# Swapping side chains on a minibinder for a nematode UBC domain

The surface this binder covers is a helix near the C-terminus of a UBC core domain-containing protein from *Caenorhabditis nigoni*, together with the neighbouring loops. The binder is a helical miniprotein of 84 residues.

Target sequence: MFDADTSLAKFLNDVECATSIYAFEIVDEEQKELKMMLATGDTTPYAGAVYEVVFRFPESYPFGVPHATFGSPIWNTWVHPVNKQVHFDDSQTWNVVDSLAYVEGLIQKPDMDEFSTFFRVARFWAGVYGHR

Starting binder: MSERDREYLRRLEEIKEGLNELQRAMFGMAIDKVKRALESDRERGVEIARRVIKRLESFIESDEDEELREVARRILEVLREIAA

Co-folded model of the target and the binder:
């Protein structure tokens, strides 16, 4: 049933569609690896930082859960503070556009109150570990 | 590793052990990264310390929790000696 050539063709077609919406680099077509550089507006704790995120989509694409890893530590509800891996809910499907949109949303609209201690920790981490 | 560097590592560990949950979330990883770099390569440890110094200085100047600022000052004191 599973056909690696069909999966790769589907992935590449979905990547082509995503280029009209998002900027990213194809790191490795066969490994389904993409790289995205993320920055935010001035209302988030991450303002002034730039984050690199590397995505790897499953061999069974479009089925399975992608992996996405931040290149530097980030304080965020859905990103592990040590291994920097994004949590993807395995109860849904994750095509290219949905995956990029989700990760971008984690830093553009973080789930935290501006006056919270969570926000203060995130801002400190962005200043230490974020680039630019 | 020099005796001075061992003393810095001990002082940083003592600060870390005294942190409450919020303080550890805020500062714990930064402390750990400086310590590990010093253990491996002093030049790298100094580089990381200088980056953390800049952020701690900015943090202390902000109108934030006095208890957090005091912890930041204690960390900053050690890091400035490391980077001197």
């Amino acid at each position: 049933m599973f056909d690696a050539d069909t999966s790769l063709a589907k992935f590449l077609n979905d990547v082509e569609c995503a280029t009209s919406i998002y900027a990213f680099e194809i790191v490795d077509e066969e490994q389904k690896e993409l790289k995205m550089m993320l920055a935010t507006g001035d209302t988030t704790p991450y303002a002034g930082a730039v984050y690199e995120v590397v995505f790897r989509f499953p061999e069974s694409y479009p089925f399975g859960v992608p992996h996405a890893t931040f290149g530097s530590p980030i304080w965020n509800t859905w990103v592990h503070p040590v291994n920097k891996q994004v949590h993807f809910d395995d109860s849904q499907t994750w095509n290219v556009v949905d995956s990029l949109a989700y990760v971008e949303g984690l830093i553009q609209k973080p789930d935290m109150d501006e006056f919270s201690t969570f926000f203060r920790v995130a801002r400190f981490w962005a200043g230490v570990y974020g680039h630019r | 590793m020099s005796e001075r560097d061992r003393e810095y590592l001990r002082r940083l560990e003592e600060i870390k052990e005294g942190l409450n949950e919020l303080q550890r979330a805020m500062f714990g990883m930064a402390i750990d990264k400086v310590k590990r770099a010093l253990e491996s390569d002093r030049e790298r440890g100094v580089e990381i310390a200088r980056r953390v110094i800049k952020r701690l200085e900015s943090f202390i100047e902000s109108d934030e929790d006095e208890e957090l600022r005091e912890v930041a000052r204690r960390i900053l004191e050690v890091l400035r000696e490391i980077a001197a």

The target helix presents T117, R120, V121, R123, F124, W125, G127, V128 and Y129, while the loops add P73, W75, P81 and G130. Below, residues numbered under 70 are the binder's and the rest are the target's.

Every structure and every change in binding here is computed, not measured. Each candidate is built on the current lead and compared with it, and its swaps carry forward only if it takes the lead.

## 1. M26V/D63E

M26 lies in binder helix 2, and D63 in the loop after helix 3. Neither has assignable contacts, because the starting design has no reliable docking. If M26V/D63E is engineered into this binder, the target is predicted to find it a far tighter partner. This becomes the current lead.

V26 nestles against target W75 and V121, its backbone hydrogen-bonding to W125. E63 hydrogen-bonds to T117 and forms a salt bridge with R120. Compact valine and longer-reaching glutamate may both help, but their shares cannot be separated.

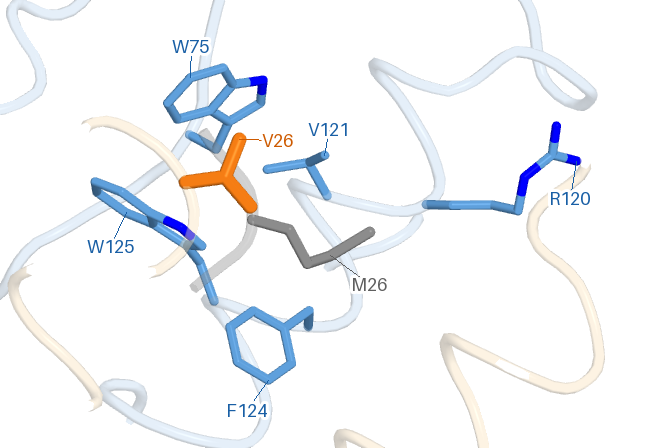
M26V near target W75, V121 and W125, with the old side chain gray, the new one orange and target residues blue. Here and below, any dashes link polar atoms that lie close in one sampled model; only those that persist from model to model count as bonds in the text.

## 2. R51D

R51, in helix 3, only grazes target G127 and V128. With R51D, the binder's modelled hold tightens, and this candidate takes the lead.

D51 makes equally little contact, but binder K33 gains a hydrogen bond to the V128 backbone. The benefit may therefore be indirect.

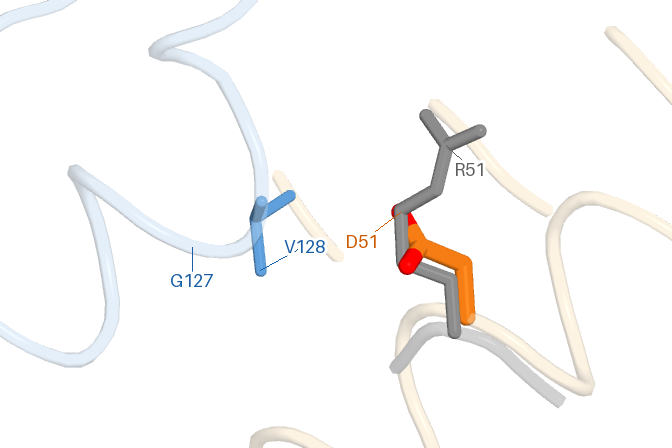
R51D beside target G127 and V128.

## 3. F27H/F59E

F27 in helix 2 rests on target F124, and F59 in helix 3 on R120 and V121. The computed binding call for F27H/F59E is a large loss.

No reliable docking remains. Both swaps put polar groups where hydrophobic rings cover the target, so either could be responsible.

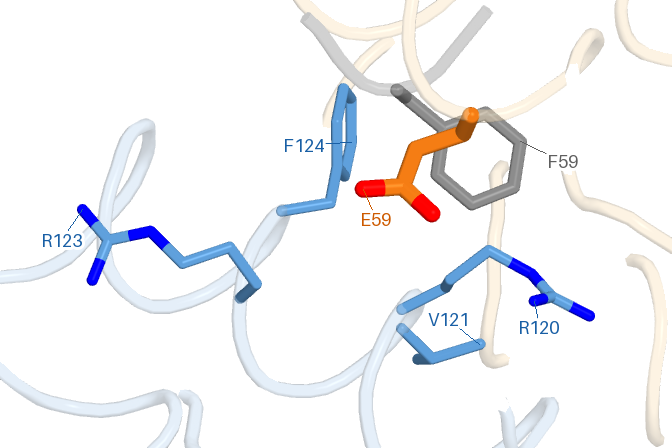
F59E with target R120, V121, R123 and F124.

## 4. F59I/E64S

F59 lies against target R120 and V121, while loop residue E64 just brushes R120. Given F59I/E64S, the target is predicted to find the binder a much looser partner.

The binding mode becomes uncertain. Isoleucine stays hydrophobic but may not replace a flat ring, and removing a negative charge near R120 could also contribute.

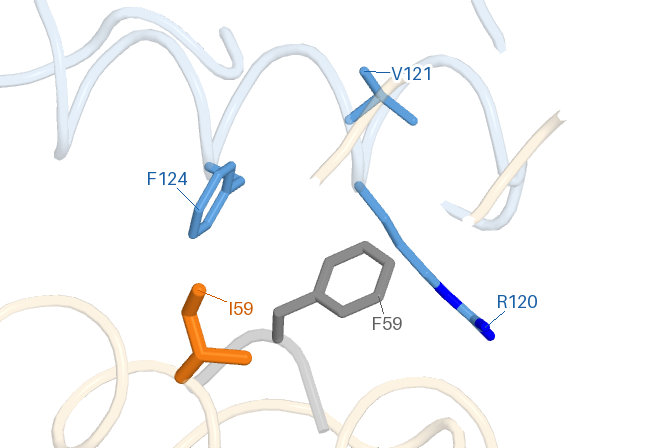
F59I with target R120, V121 and F124.

## 5. V26W/A30I

In helix 2, V26 touches target V121 and A30 touches F124, and their backbones hydrogen-bond to W125 and Y129 respectively. With V26W/A30I, the predicted hold loosens sharply.

The binder has no dependable placement. Backbone hydrogen bonds require close approach, which larger side chains plausibly prevent.

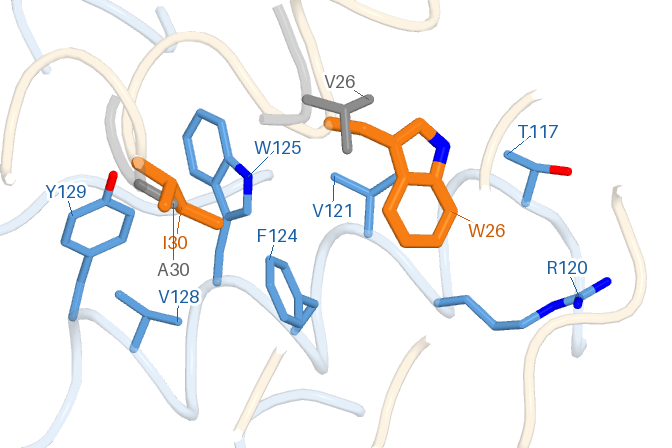
V26W/A30I with target residues including V121, F124, W125 and Y129.

## 6. V26Q/F59W

V26 and F59 meet target V121 from separate helices, and F59 also covers R120. The predicted call for V26Q/F59W is a large loss.

No convincing complex emerges. Glutamine brings a polar amide to a greasy patch and tryptophan adds bulk, either of which might disrupt the fit.

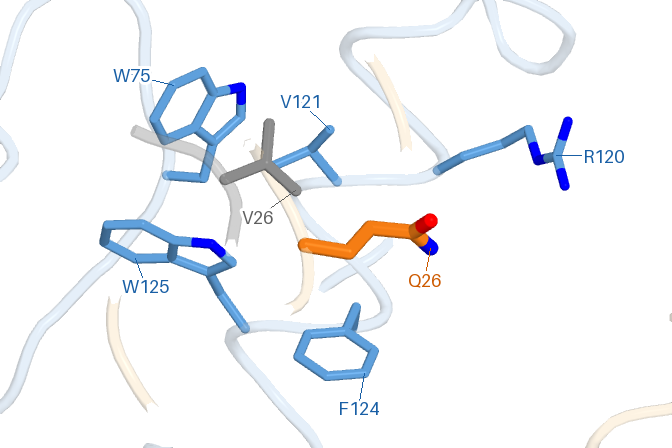
V26Q with target W75, V121, F124 and W125.

## 7. L68I

L68, in helix 4, makes only glancing contact with target T117. If L68I is introduced, the target is expected to find the binder a far looser partner.

The docking becomes unreliable, which so marginal a contact does not explain. Leucine's shape may matter for the binder's own packing.

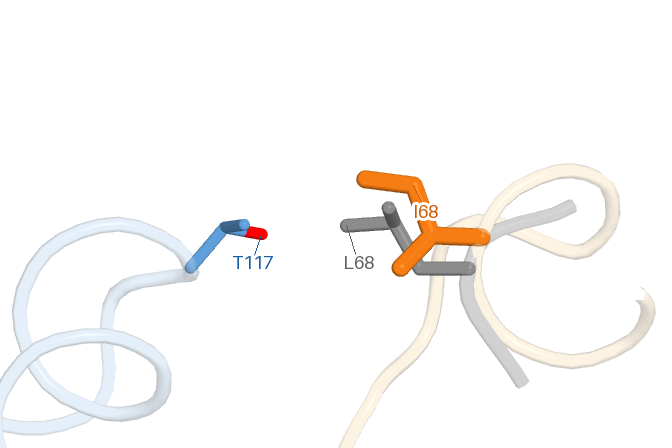
L68I near target T117.

## 8. D51R/S62E

D51 skims target G127 and V128, and S62, at the end of helix 3, hydrogen-bonds to R120 through its backbone. With D51R/S62E, the computed hold tightens. This is now the current lead.

The restored R51 hydrogen-bonds to the backbones of G127, V128 and G130, where a helix end typically offers free carbonyls. E62 leans on R120 and forms a salt bridge with R123. K33 loses its bond to V128, and E63 its packing on R120. This design differs from candidate 1 only by S62E, which points to the glutamate as the source of the net gain.

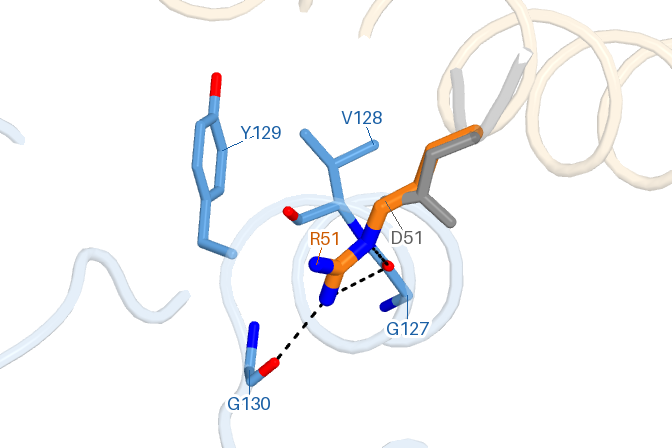
D51R beside target G127, V128, Y129 and G130.

## 9. L56A/E63D

L56 in helix 3 presses on target F124, while E63 engages T117 and R120. The modelled call for L56A/E63D is a large loss.

The binder no longer docks convincingly. Alanine probably leaves a gap over F124, and aspartate keeps the charge but has less reach. Either could account for the drop.

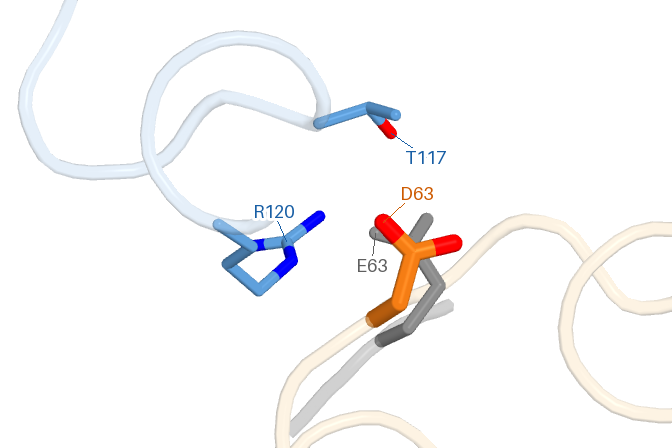
E63D, laid onto the earlier design's pose, with target T117 and R120.

## 10. F59Y

F59 covers target R120 and V121. If F59Y is built into this binder, the target is predicted to find it a much looser partner.

Its placement becomes uncertain, although the swap adds only a hydroxyl. That group may be awkward to accommodate with the surrounding residues as they are.

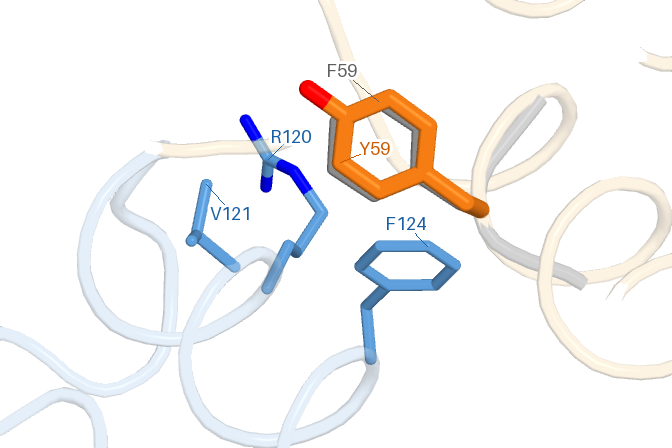
F59Y, laid onto the earlier design's pose, with target R120, V121 and F124.

## 11. A30G/L56M

A30 and L56 both contact target F124, and A30's backbone bonds to Y129. With A30G/L56M, the expected hold loosens greatly.

No trustworthy docking remains. Glycine removes a methyl and tends to destabilize helices, while methionine is more flexible than leucine. Either might unsettle the packing around F124.

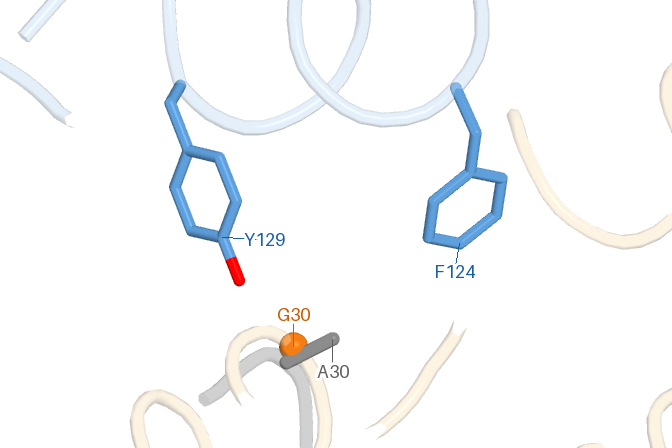
A30G with target F124 and Y129.

## 12. E63R

E63 hydrogen-bonds to target T117 and pairs with the charge of R120. The predicted binding call for E63R is a large loss.

R63 only grazes R120, and R51 loses its bond to G127. Replacing an attractive charge pair with two positive side chains is the likely cause.

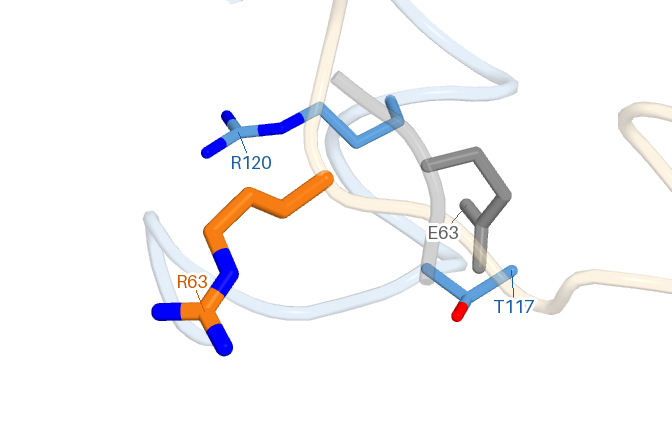
E63R with target T117 and R120.

## 13. R51L/F59Y

R51 bonds to the target backbone at G127, V128 and G130, and F59 rests on R120 and V121. Given R51L/F59Y, the target is predicted to find the binder a looser partner.

L51 scarcely reaches G127 and V128, and binder R55 picks up a bond to the G127 backbone. Y59 contacts R120, V121 and F124, so tyrosine can fit in this setting. The contacts do not explain why the pair suffers less than F59Y alone.

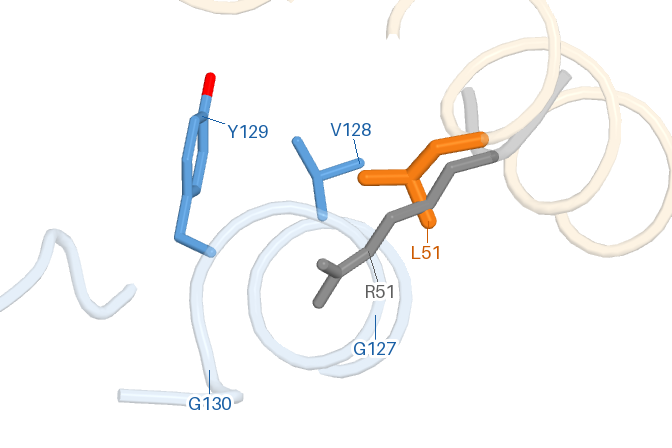
R51L beside target G127, V128, Y129 and G130.

## 14. R51F

R51 donates hydrogen bonds to the end of the target helix. With R51F, the modelled hold loosens sharply.

F51 lies against G127 and V128. R55 gains a bond to G127, F59 reaches F124, and E62's backbone bonds to R120, but K33 leaves Y129 and V52 leaves V128. The ring cannot replace arginine's hydrogen bonds, and its bulk seems to displace its neighbours.

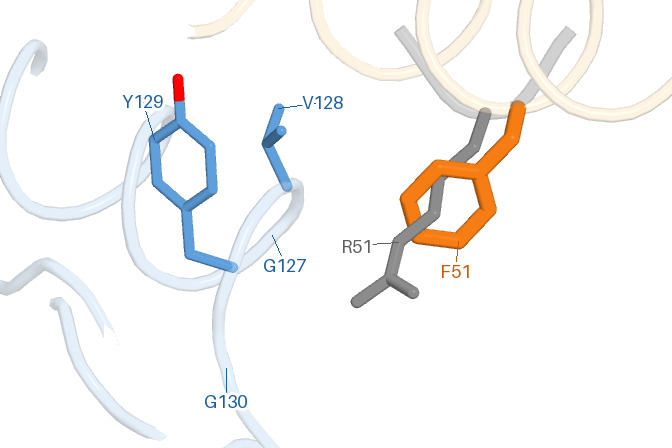
R51F beside target G127, V128, Y129 and G130.

## 15. V26L

V26 sits against target W75 and V121, with a backbone bond to W125. The computed call for V26L is a large loss.

L26 instead meets R120, V121 and F124, while A25 takes over the W125 bond and touches V121, and M29 reaches Y129. The A30–F124, V52–V128 and R51–G127 contacts disappear. One extra carbon appears enough to shift helix 2 along the target.

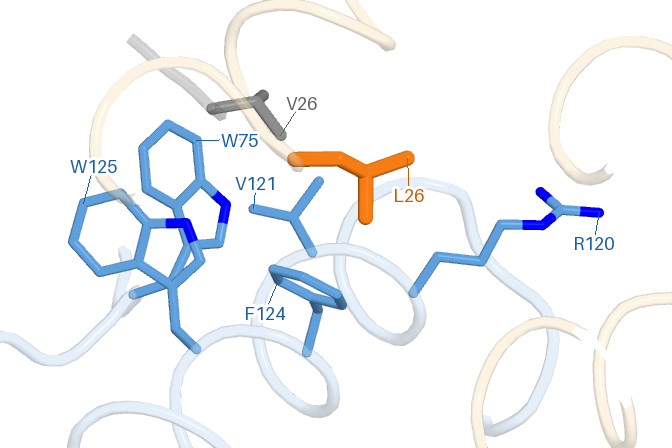
V26L with target W75, R120, V121, F124 and W125.

## 16. L68M

L68 lies at the interface's edge, just brushing target T117. If L68M is engineered in, the target is expected to find the binder a far looser partner.

M68 makes no consistent target contact, and R51 gains packing on V128. Neither explains the drop. As with L68I, an effect within the binder is plausible.

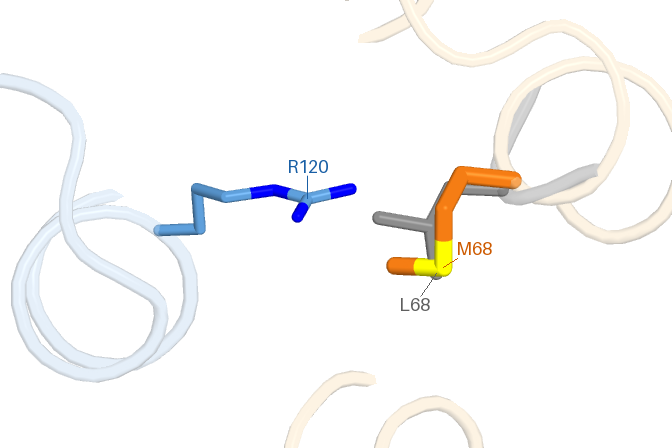
L68M near target R120, with the old binder laid onto the new pose.

## 17. V26W/E63Y

V26 contacts target W75, V121 and W125, while E63 engages T117 and R120. With V26W/E63Y, the predicted hold loosens greatly.

The docking is no longer dependable. Tryptophan probably crowds valine's site and tyrosine cannot form the salt bridge, though neither is tested alone.

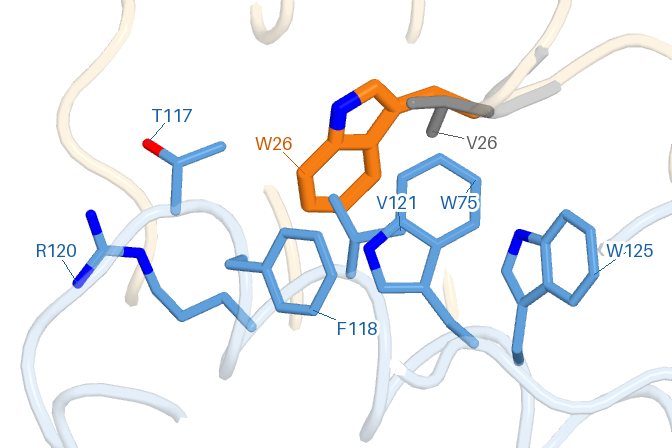
V26W, laid onto the earlier design's pose, with target residues including W75, V121 and W125.

## 18. A30K/E62P

A30 sits close to target F124 and Y129, and E62 touches R120 and pairs with R123. The modelled call for A30K/E62P is a large loss.

No reliable complex emerges. Lysine may be too long and polar for alanine's place, while proline removes a charge and could distort the end of helix 3.

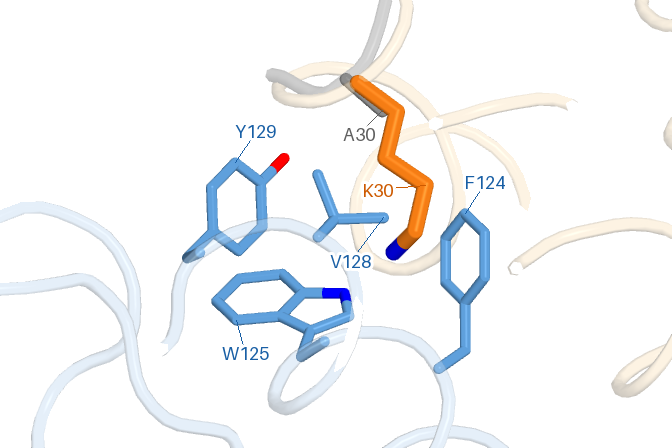
A30K, laid onto the earlier design's pose, with target F124, W125, V128 and Y129.

## 19. K33W/E62D

K33 in helix 2 rests on target Y129, and E62 bridges to R123. Given K33W/E62D, the target is predicted to find the binder a much looser partner.

W33 touches V128 and Y129, but D62 has no lasting target contact. A25 takes the W125 bond from V26, V26 replaces A30 on F124, and R51 loses G127. The shift resembles that of V26L, and could reflect the added bulk, the shortened acid or both.

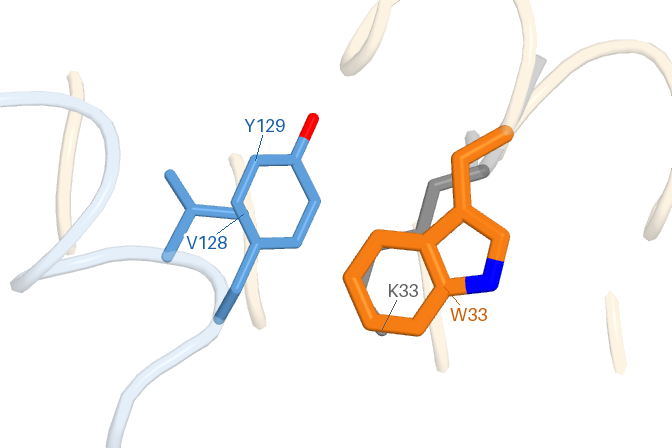
K33W with target V128 and Y129.

## What this target wants from a binder

Candidate 8 is the best design overall, carrying M26V/S62E/D63E relative to the start. Its predicted binding is far better, with a confidently modelled interface.

Final binder: MSERDREYLRRLEEIKEGLNELQRAVFGMAIDKVKRALESDRERGVEIARRVIKRLESFIEEEEDEELREVARRILEVLREIAA

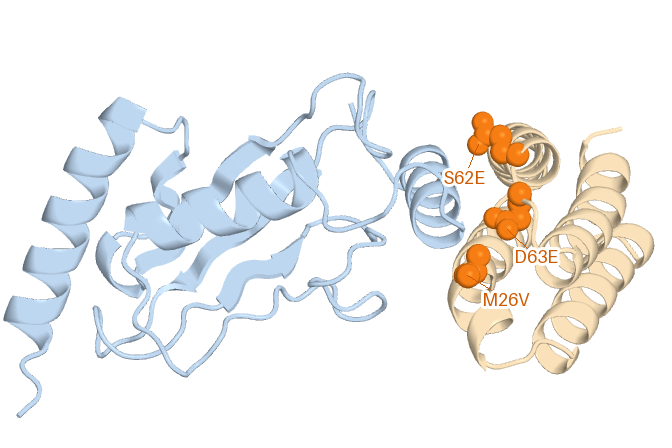
The final complex, with the target pale blue, the binder pale orange and side chains that differ from the start as orange spheres.

The predictions favor a closely fitted hydrophobic centre. Small V26 and A30 let helix 2 approach near enough for backbone bonds to target W125 and Y129. F27 and L56 cover F124, and F59 covers R120 and V121, best as phenylalanine among the residues tried. A25, M29, K33, V52 and R55 complete the packing. The evidence at 27, 30, 33 and 56 comes only from paired swaps.

At one edge, the predictions favor glutamates at 62 and 63, long enough to reach target R123, R120 and T117. At the other, arginine at 51 bonds to the backbone of the helix end, although aspartate did better before E62 was present.

They argue against extra bulk at 26, polar groups in the centre, positive charge at 63 and hydrophobic residues at 51. They also favor keeping L68, where even conservative swaps are costly despite its minimal contact with the target.